# A minibinder against an Immunity protein 40 domain-containing protein

Target, an Immunity protein 40 domain-containing protein from Rhizobium smilacinae: MMRQRLLRDSKMIIAWSAEIDAILSIGRPLFPEHRNWALSRPEALSALAELRKRGIGVLGGDLLVFQSGRFEHTYDNWHCDPVEHERNDVFVNRSINAAIGYVEAYPEGESPPFFVIVPLRTPCA

Starting binder, 67 residues: MRITPEEIREILRREYGIDAEPGEPDELSEEDRAKVRELLRNPELRAILARFFGMSAAELRYRLRAR

This is the structural model for those sequences.
Amino acid sequence: MMRQRLLRDSKMIIAWSAEIDAILSIGRPLFPEHRNWALSRPEALSALAELRKRGIGVLGGDLLVFQSGRFEHTYDNWHCDPVEHERNDVFVNRSINAAIGYVEAYPEGESPPFFVIVPLRTPCA
Amino acid sequence: MRITPEEIREILRREYGIDAEPGEPDELSEEDRAKVRELLRNPELRAILARFFGMSAAELRYRLRAR
């Protein structure tokens, strides 16, 4: 039996899926510490539009600021859970609308906000 | 200094009665899944639990939903 090996490559290829990664990788990579990307506000809105087109919902996200050459977690976040018996297309629209609303409303601080989007990898219902 | 996974494990066990392994949310009993899901309502614990289980809080919430 082949042992599972940790990939210790700063150029990690897959975070979510080839399709999702192609959408989110317009941002700045957080590898190796986090298998995701930090998106500026315009990048996040662009990514959310593309996720909607592809029928991919969003479970939530995290807020970072870029300070002193690194991303720092603000501990602000949002979530949107699928509800029981909800069709995937309904969840996609609801969750993308919630994400867009959060991203648009998040205030400008002294450092620009960056958004980390958590997609739903497998369609609900 | 960052709180370690072993310290978090001990706090979960001692303070909340949760028997958990770092990075293993699927190993939780059904009772403990519900406890962790409730603790995720607390903003201060959210980041700690996300770090302990190795995924964002949003993904963890979804992973721990009722089955």
């Amino acid at each position: 039996m082949m042992r599972q090996r940790l990939l210790r490559d700063s150029k990690m290829i897959i975070a979510w899926s080839a399709e999702i990664d192609a959408i989110l990788s317009i941002g700045r990579p957080l590898f190796p510490e986090h298998r995701n990307w930090a998106l500026s506000r315009p990048e996040a809105l662009s990514a959310l539009a593309e996720l909607r087109k592809r029928g991919i919902g969003v479970l939530g996200g995290d807020l970072l600021v870029f300070q002193s050459g690194r991303f720092e977690h603000t501990y602000d976040n949002w979530h949107c859970d699928p509800v029981e018996h909800e069709r995937n297309d309904v969840f996609v629209n609801r969750s993308i609308n919630a994400a867009i609303g959060y991203v648009e409303a998040y205030p400008e601080g002294e450092s620009p906000p960056f958004f980390v989007i958590v997609p739903l990898r497998t369609p609900c219902a | 200094m960052r709180i370690t996974p072993e310290e978090i494990r001990e706090i979960l066990r001692r303070e909340y009665g949760i028997d958990a392994e770092p990075g293993e949310p699927d190993e939780l009993s059904e009772e403990d899944r519900a406890k962790v899901r409730e603790l995720l309502r607390n903003p201060e614990l959210r980041a700690i639990l996300a770090r302990f289980f190795g995924m964002s809080a949003a993904e963890l919430r979804y992973r721990l939903r009722a089955r």

The target's site combines strand residues, among them L59, G60, D62, N77, H79 and V118, with loop residues such as W16, N36, Y75, D81 and R121. The binder approaches it with helix 3, helix 4 and the loop between them. All structures and effects on binding here come from computation, not experiment.

## Helix 4 and the target's strands

Round 1 pairs A58P with E59T, and the variant is predicted to lose on binding to the starting design. In that design, the binder's A58 rests on target L59, G60 and V118, while its E59 lies against W16 and forms a salt bridge with R121. The variant has no reliably modelled pose. Proline may distort helix 4, and threonine gives up the charge, but their effects cannot be separated.

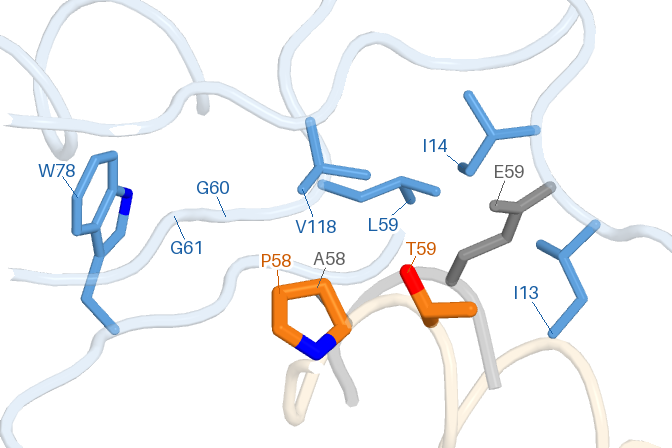
A58P and E59T near target L59, G60 and V118, with old side chains gray, new ones orange and target residues blue. Each close-up shows one of several predicted models, with close polar atoms joined by dashes; some don't hold up in repeat predictions, and the text doesn't count them.

In the R61Y variant of round 2, predicted recognition of the target is poorer. The binder's R61 packs against and hydrogen-bonds to target H79, and pairs its charge with D81. Tyrosine yields no dependable pose; its long, rigid side chain may be unable to serve both partners.

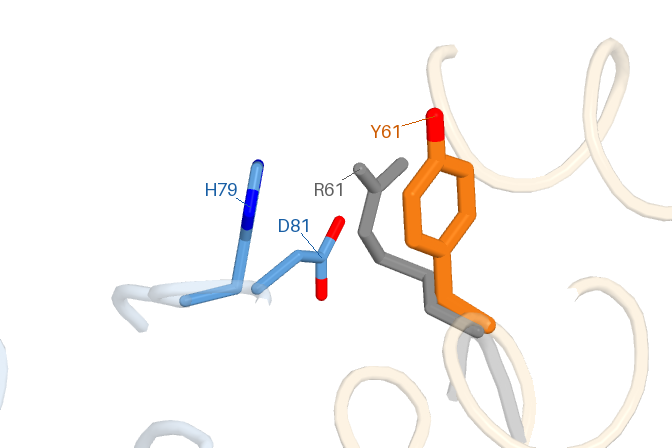
R61Y laid onto the earlier pose, beside target H79 and D81.

Under V36I and R61H, in round 3, predicted affinity goes up sharply. Binder position 36, in helix 2, makes no lasting target contact with either side chain. H61 still packs on target H79 and meets D81 through a hydrogen bond instead of a salt bridge. Elsewhere, the backbone of binder P43 gains a hydrogen bond to N77 and binder R46 settles against H79, while E59 loses its bridge to R121. The compact histidine plausibly lets helix 3 seat better, although I36 may contribute from within the fold. Both mutations enter the running best.

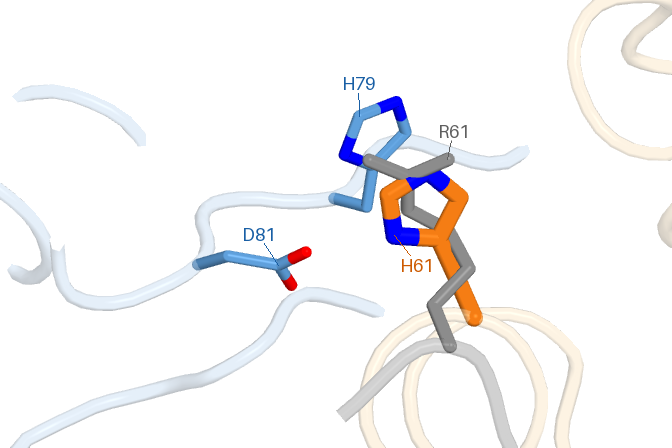
R61H with target H79 and D81.

For binding, round 4's A57S is predicted to be highly beneficial. The binder's A57, in helix 4, simply packs against target N77. Serine keeps that contact and adds hydrogen bonds to target D62, including a backbone one. A hydroxyl is a good partner for a carboxylate and needs little extra room, which probably explains the gain. S57 is carried forward.

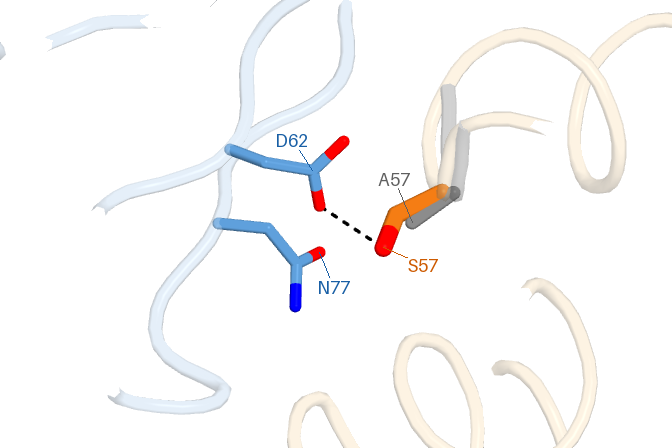
A57S with target D62 and N77.

Round 5 brings A58F and R67K, which on this prediction would make binding much weaker. Binder R67, at the chain's end, only grazes target E84, whereas A58 lies in the middle of the interface. No trustworthy pose emerges. Crowding by the phenyl ring is the likelier cause, though the lysine is not tested separately.

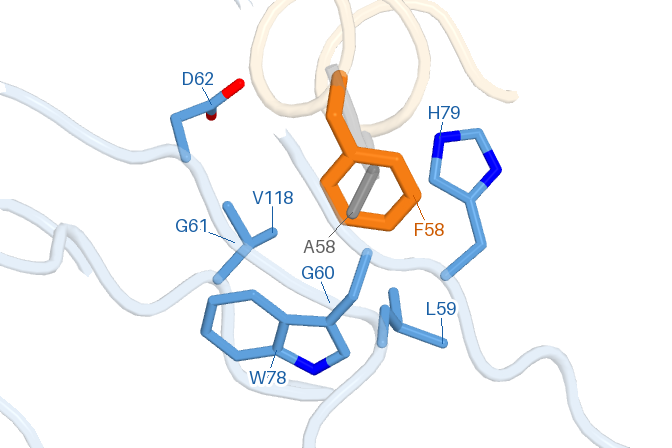
A58F near target L59, G60, H79 and V118.

With S57R, in round 6, the modelled interface rates far below that of the running best. Arginine could in principle pair with target D62, yet the complex no longer takes a definite pose. The space between D62 and N77 seems to suit a short hydrogen-bonding group, and an opposite charge apparently cannot make up for excess length.

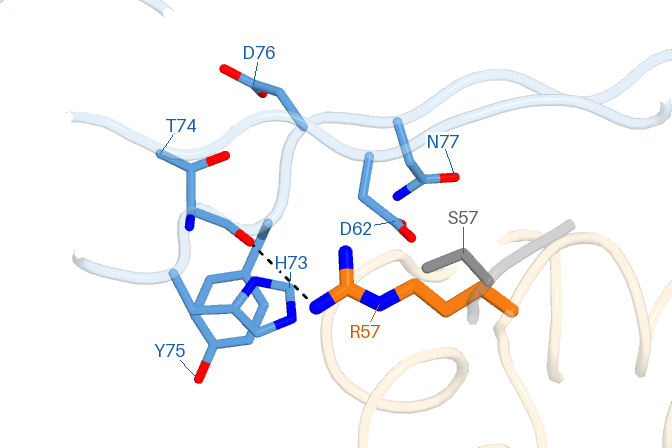
S57R near target D62, Y75 and N77.

## Helix 3 and the region around W16

Against the running best, round 7's A47Y and R67H likely lose heavily on binding. In helix 3, the binder's A47 packs on target Y75, and tyrosine extends that contact to H73; H67 has no stable partner. Binder S56 gains packing on V118 and E59 recovers its bridge to R121. However, the backbone hydrogen bonds from P43 to target N77 and from S57 to target D62 disappear, as does the packing of I48 on Y75. The larger ring may prop the helix away from the target, trading well-placed bonds for less useful contacts.

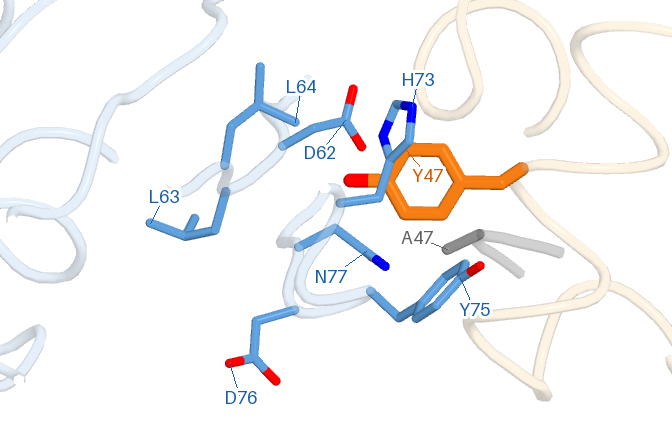
A47Y near target H73, Y75 and N77.

In round 8's variant, E27R with S56H, predicted recognition is better. Binder position 27 lies in a loop and has no persistent target contact before or after. S56, in the loop preceding helix 4, only brushes target D62 and V118, whereas histidine packs against W16, N36 and V118 and hydrogen-bonds to N36. A polar ring suits this mixture of aromatic, aliphatic and amide groups. H56 is thus the more plausible source of the gain, though the charge reversal at 27 may matter too. The running best takes both.

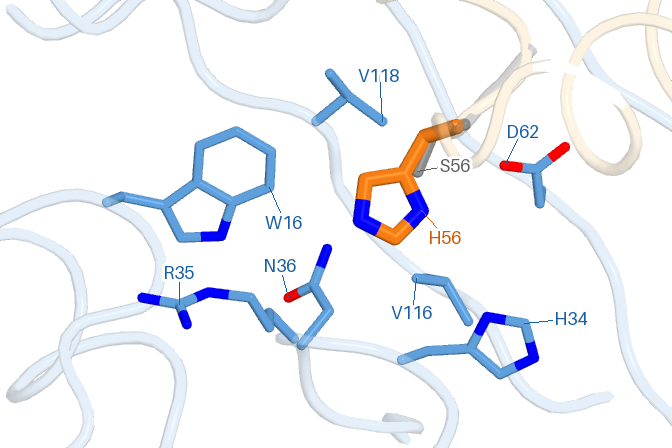
S56H among target W16, N36 and V118.

Under E59K, in round 9, predicted affinity drops steeply. The binder's E59 now only packs on target W16, and lysine in its place leaves the pose unresolved. Even without a salt bridge, target R121 is nearby, so repulsion between positive charges is a reasonable inference.

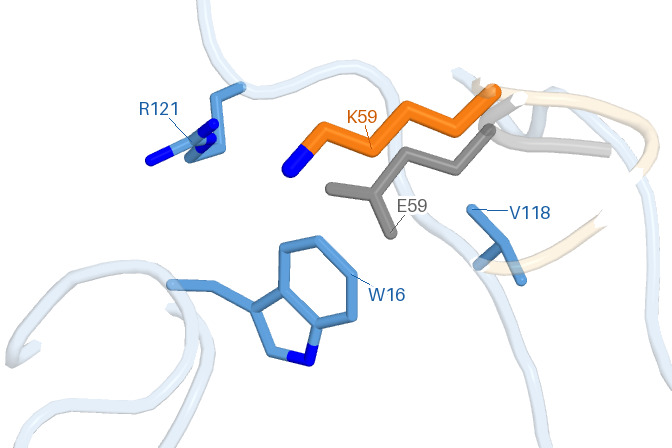
E59K laid onto the earlier pose, near target W16, V118 and R121.

For predicted binding, R46K in round 10 is inconsequential. From helix 3, the binder's R46 hydrogen-bonds to target N77 and packs on H79; lysine hydrogen-bonds to both. Either long, positively charged donor appears adequate, and the running best keeps arginine.

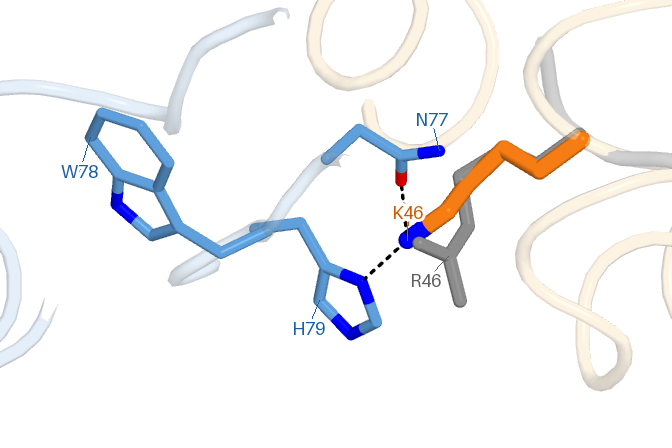
R46K beside target N77, W78 and H79.

## The surfaces around G60 and Y75

Round 11 combines A58F with H61Q, which on this prediction would weaken binding greatly. Binder F58 touches everything alanine does, plus target N77 and W78, while Q61 keeps the hydrogen bond to D81 but no longer packs on H79. The pose shifts. Binder H56 gains a hydrogen bond to target D62 and E59 bridges to R121, but helix 3 loses its P43 and R46 bonds to N77 and its E44 packing on Y75. The ring may win its extra contacts by displacing the binder, though glutamine could share the responsibility.

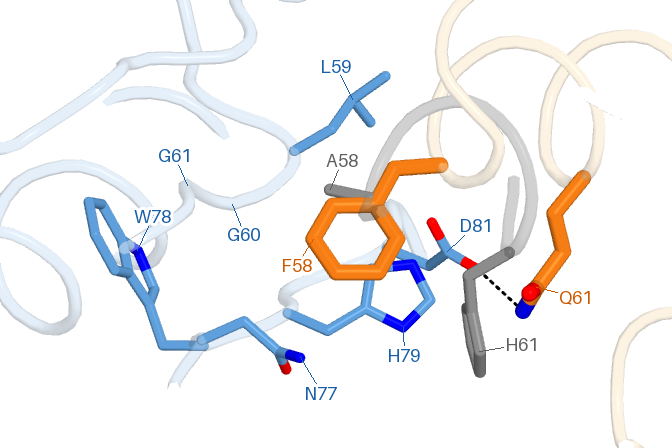
A58F and H61Q near target G60, N77, W78, H79 and D81.

With R2A and I48T, in round 12, the modelled interface rates about level with that of the running best. Alanine removes the salt bridge from the binder's N-terminal loop to target E72, and threonine barely reaches Y75, on which I48 packs. Binder R51 gains a hydrogen bond to Y75. Either the lost contacts are worth little or the new bond offsets them. Neither mutation is kept.

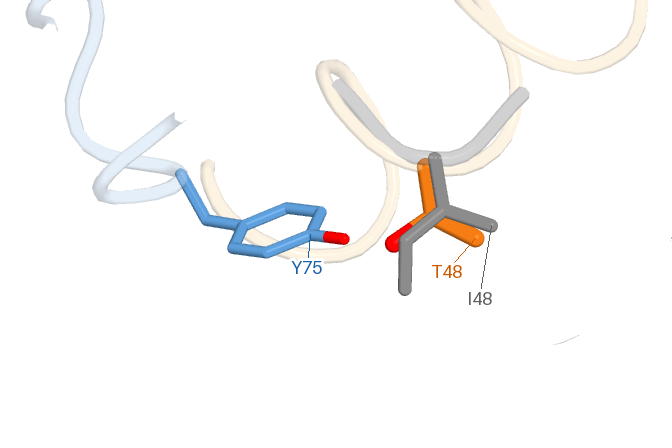
I48T beside target Y75.

Against the running best, A47V and E59S in round 13 likely lose on binding by a wide margin. Binder A47 packs on target Y75 and E59 on W16, and the variant has no convincing pose. Branched valine may crowd the tyrosine and is less at home in a helix, while serine may be too short to cover the tryptophan. Either could account for the loss.

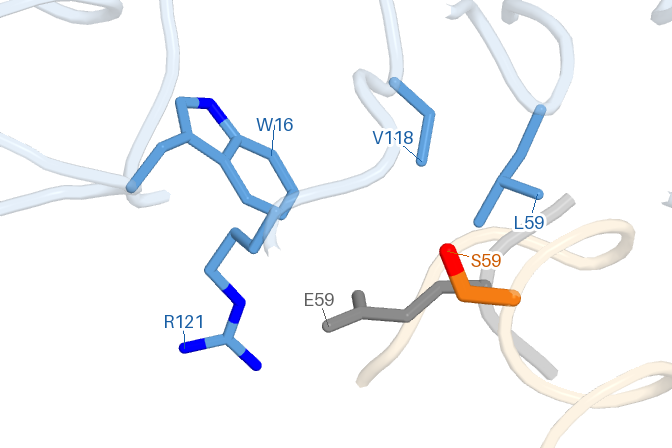
E59S laid onto the earlier pose, near target W16, L59, V118 and R121.

In the E44D variant of round 14, predicted recognition is intact. The binder's E44, in helix 3, lies against target Y75, and the shorter aspartate scarcely touches it. This packing seems to contribute little. E44 stays.

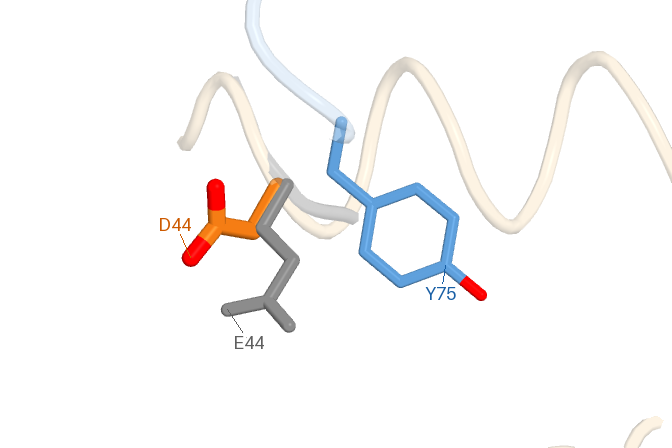
E44D beside target Y75.

Under R46Q and A58D, in round 15, predicted affinity falls a long way. The binder adopts a different pose, in which Q46 has left target N77 and H79 and only skims H34. D58 leaves target L59, G60 and H79, packing on W16 and V118 and hydrogen-bonding to H34 and N36. Burying a carboxylate on a largely nonpolar patch is costly, which may drive the move, although the shorter, neutral Q46 could also loosen the original hold.

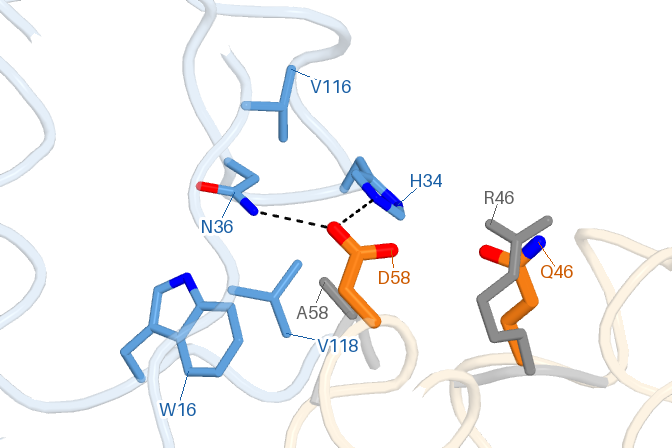
A58D and R46Q, with the old binder laid onto the new pose, near target W16, H34, N36 and V118.

For binding, round 16's A58L is predicted to be very harmful. Binder A58 fits against target L59, G60, H79 and V118, and leucine gives no credible pose. Since this mutation comes alone and keeps the side chain nonpolar, it points to size as the problem. Target G60 has no side chain, so the helix can probably approach closely enough that little more than a methyl fits.

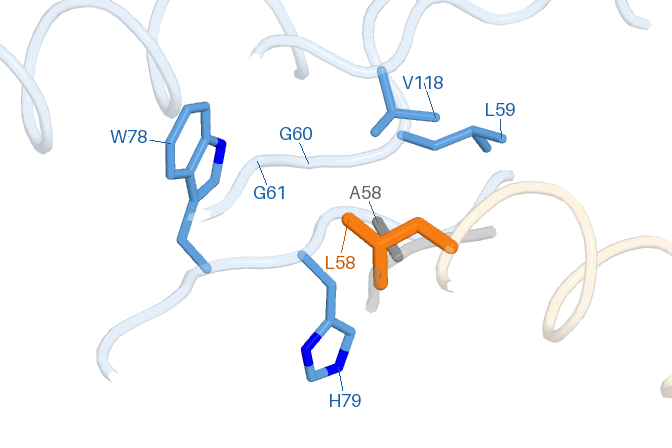
A58L near target L59, G60, H79 and V118.

## The interface as a whole

The best design overall is that of round 8, carrying E27R, V36I, S56H, A57S and R61H. Its interface is modelled with confidence, and it is predicted to bind far better than the start.

Final binder: MRITPEEIREILRREYGIDAEPGEPDRLSEEDRAKIRELLRNPELRAILARFFGMHSAELHYRLRAR

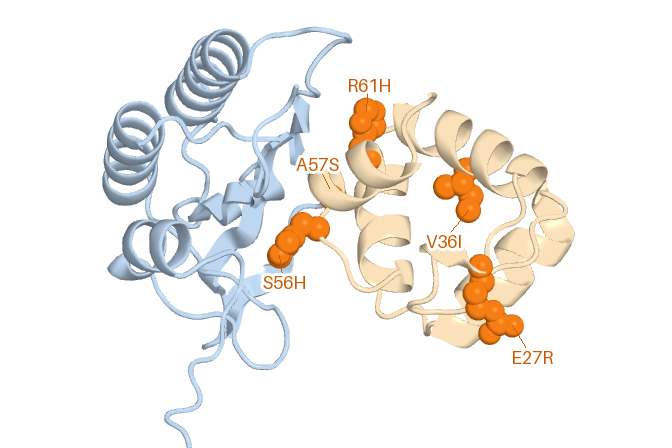
The whole final complex, with the target pale blue, the binder pale orange and side chains that differ from the start as orange spheres.

The predictions favor a close-fitting core at binder positions 56 to 62. Position 57 calls for a small hydrogen-bonding side chain, serine, facing target D62, and position 58 for alanine over target L59, G60 and V118. Histidines flank them, at 56 against target W16 and N36 and at 61 against H79 and D81, although each was introduced alongside a second mutation. Glutamate is favored at 59, by target W16 and R121. Binder Y62, never varied, covers target L59, P82 and L120.

On helix 3, the predictions favor arginine or lysine at 46 and a preserved backbone bond from P43, both directed at target N77. Alanine appears best at 47, on the evidence of paired mutations, while positions 44 and 48, like 2 near the N-terminus, look more forgiving. The changes to avoid are bulk at 57 or 58, tyrosine at 61, positive charge at 59, and probably proline or aspartate at 58 and larger side chains at 47. Added contacts are not favored when they cost the binder its hydrogen bonds to target D62 or N77.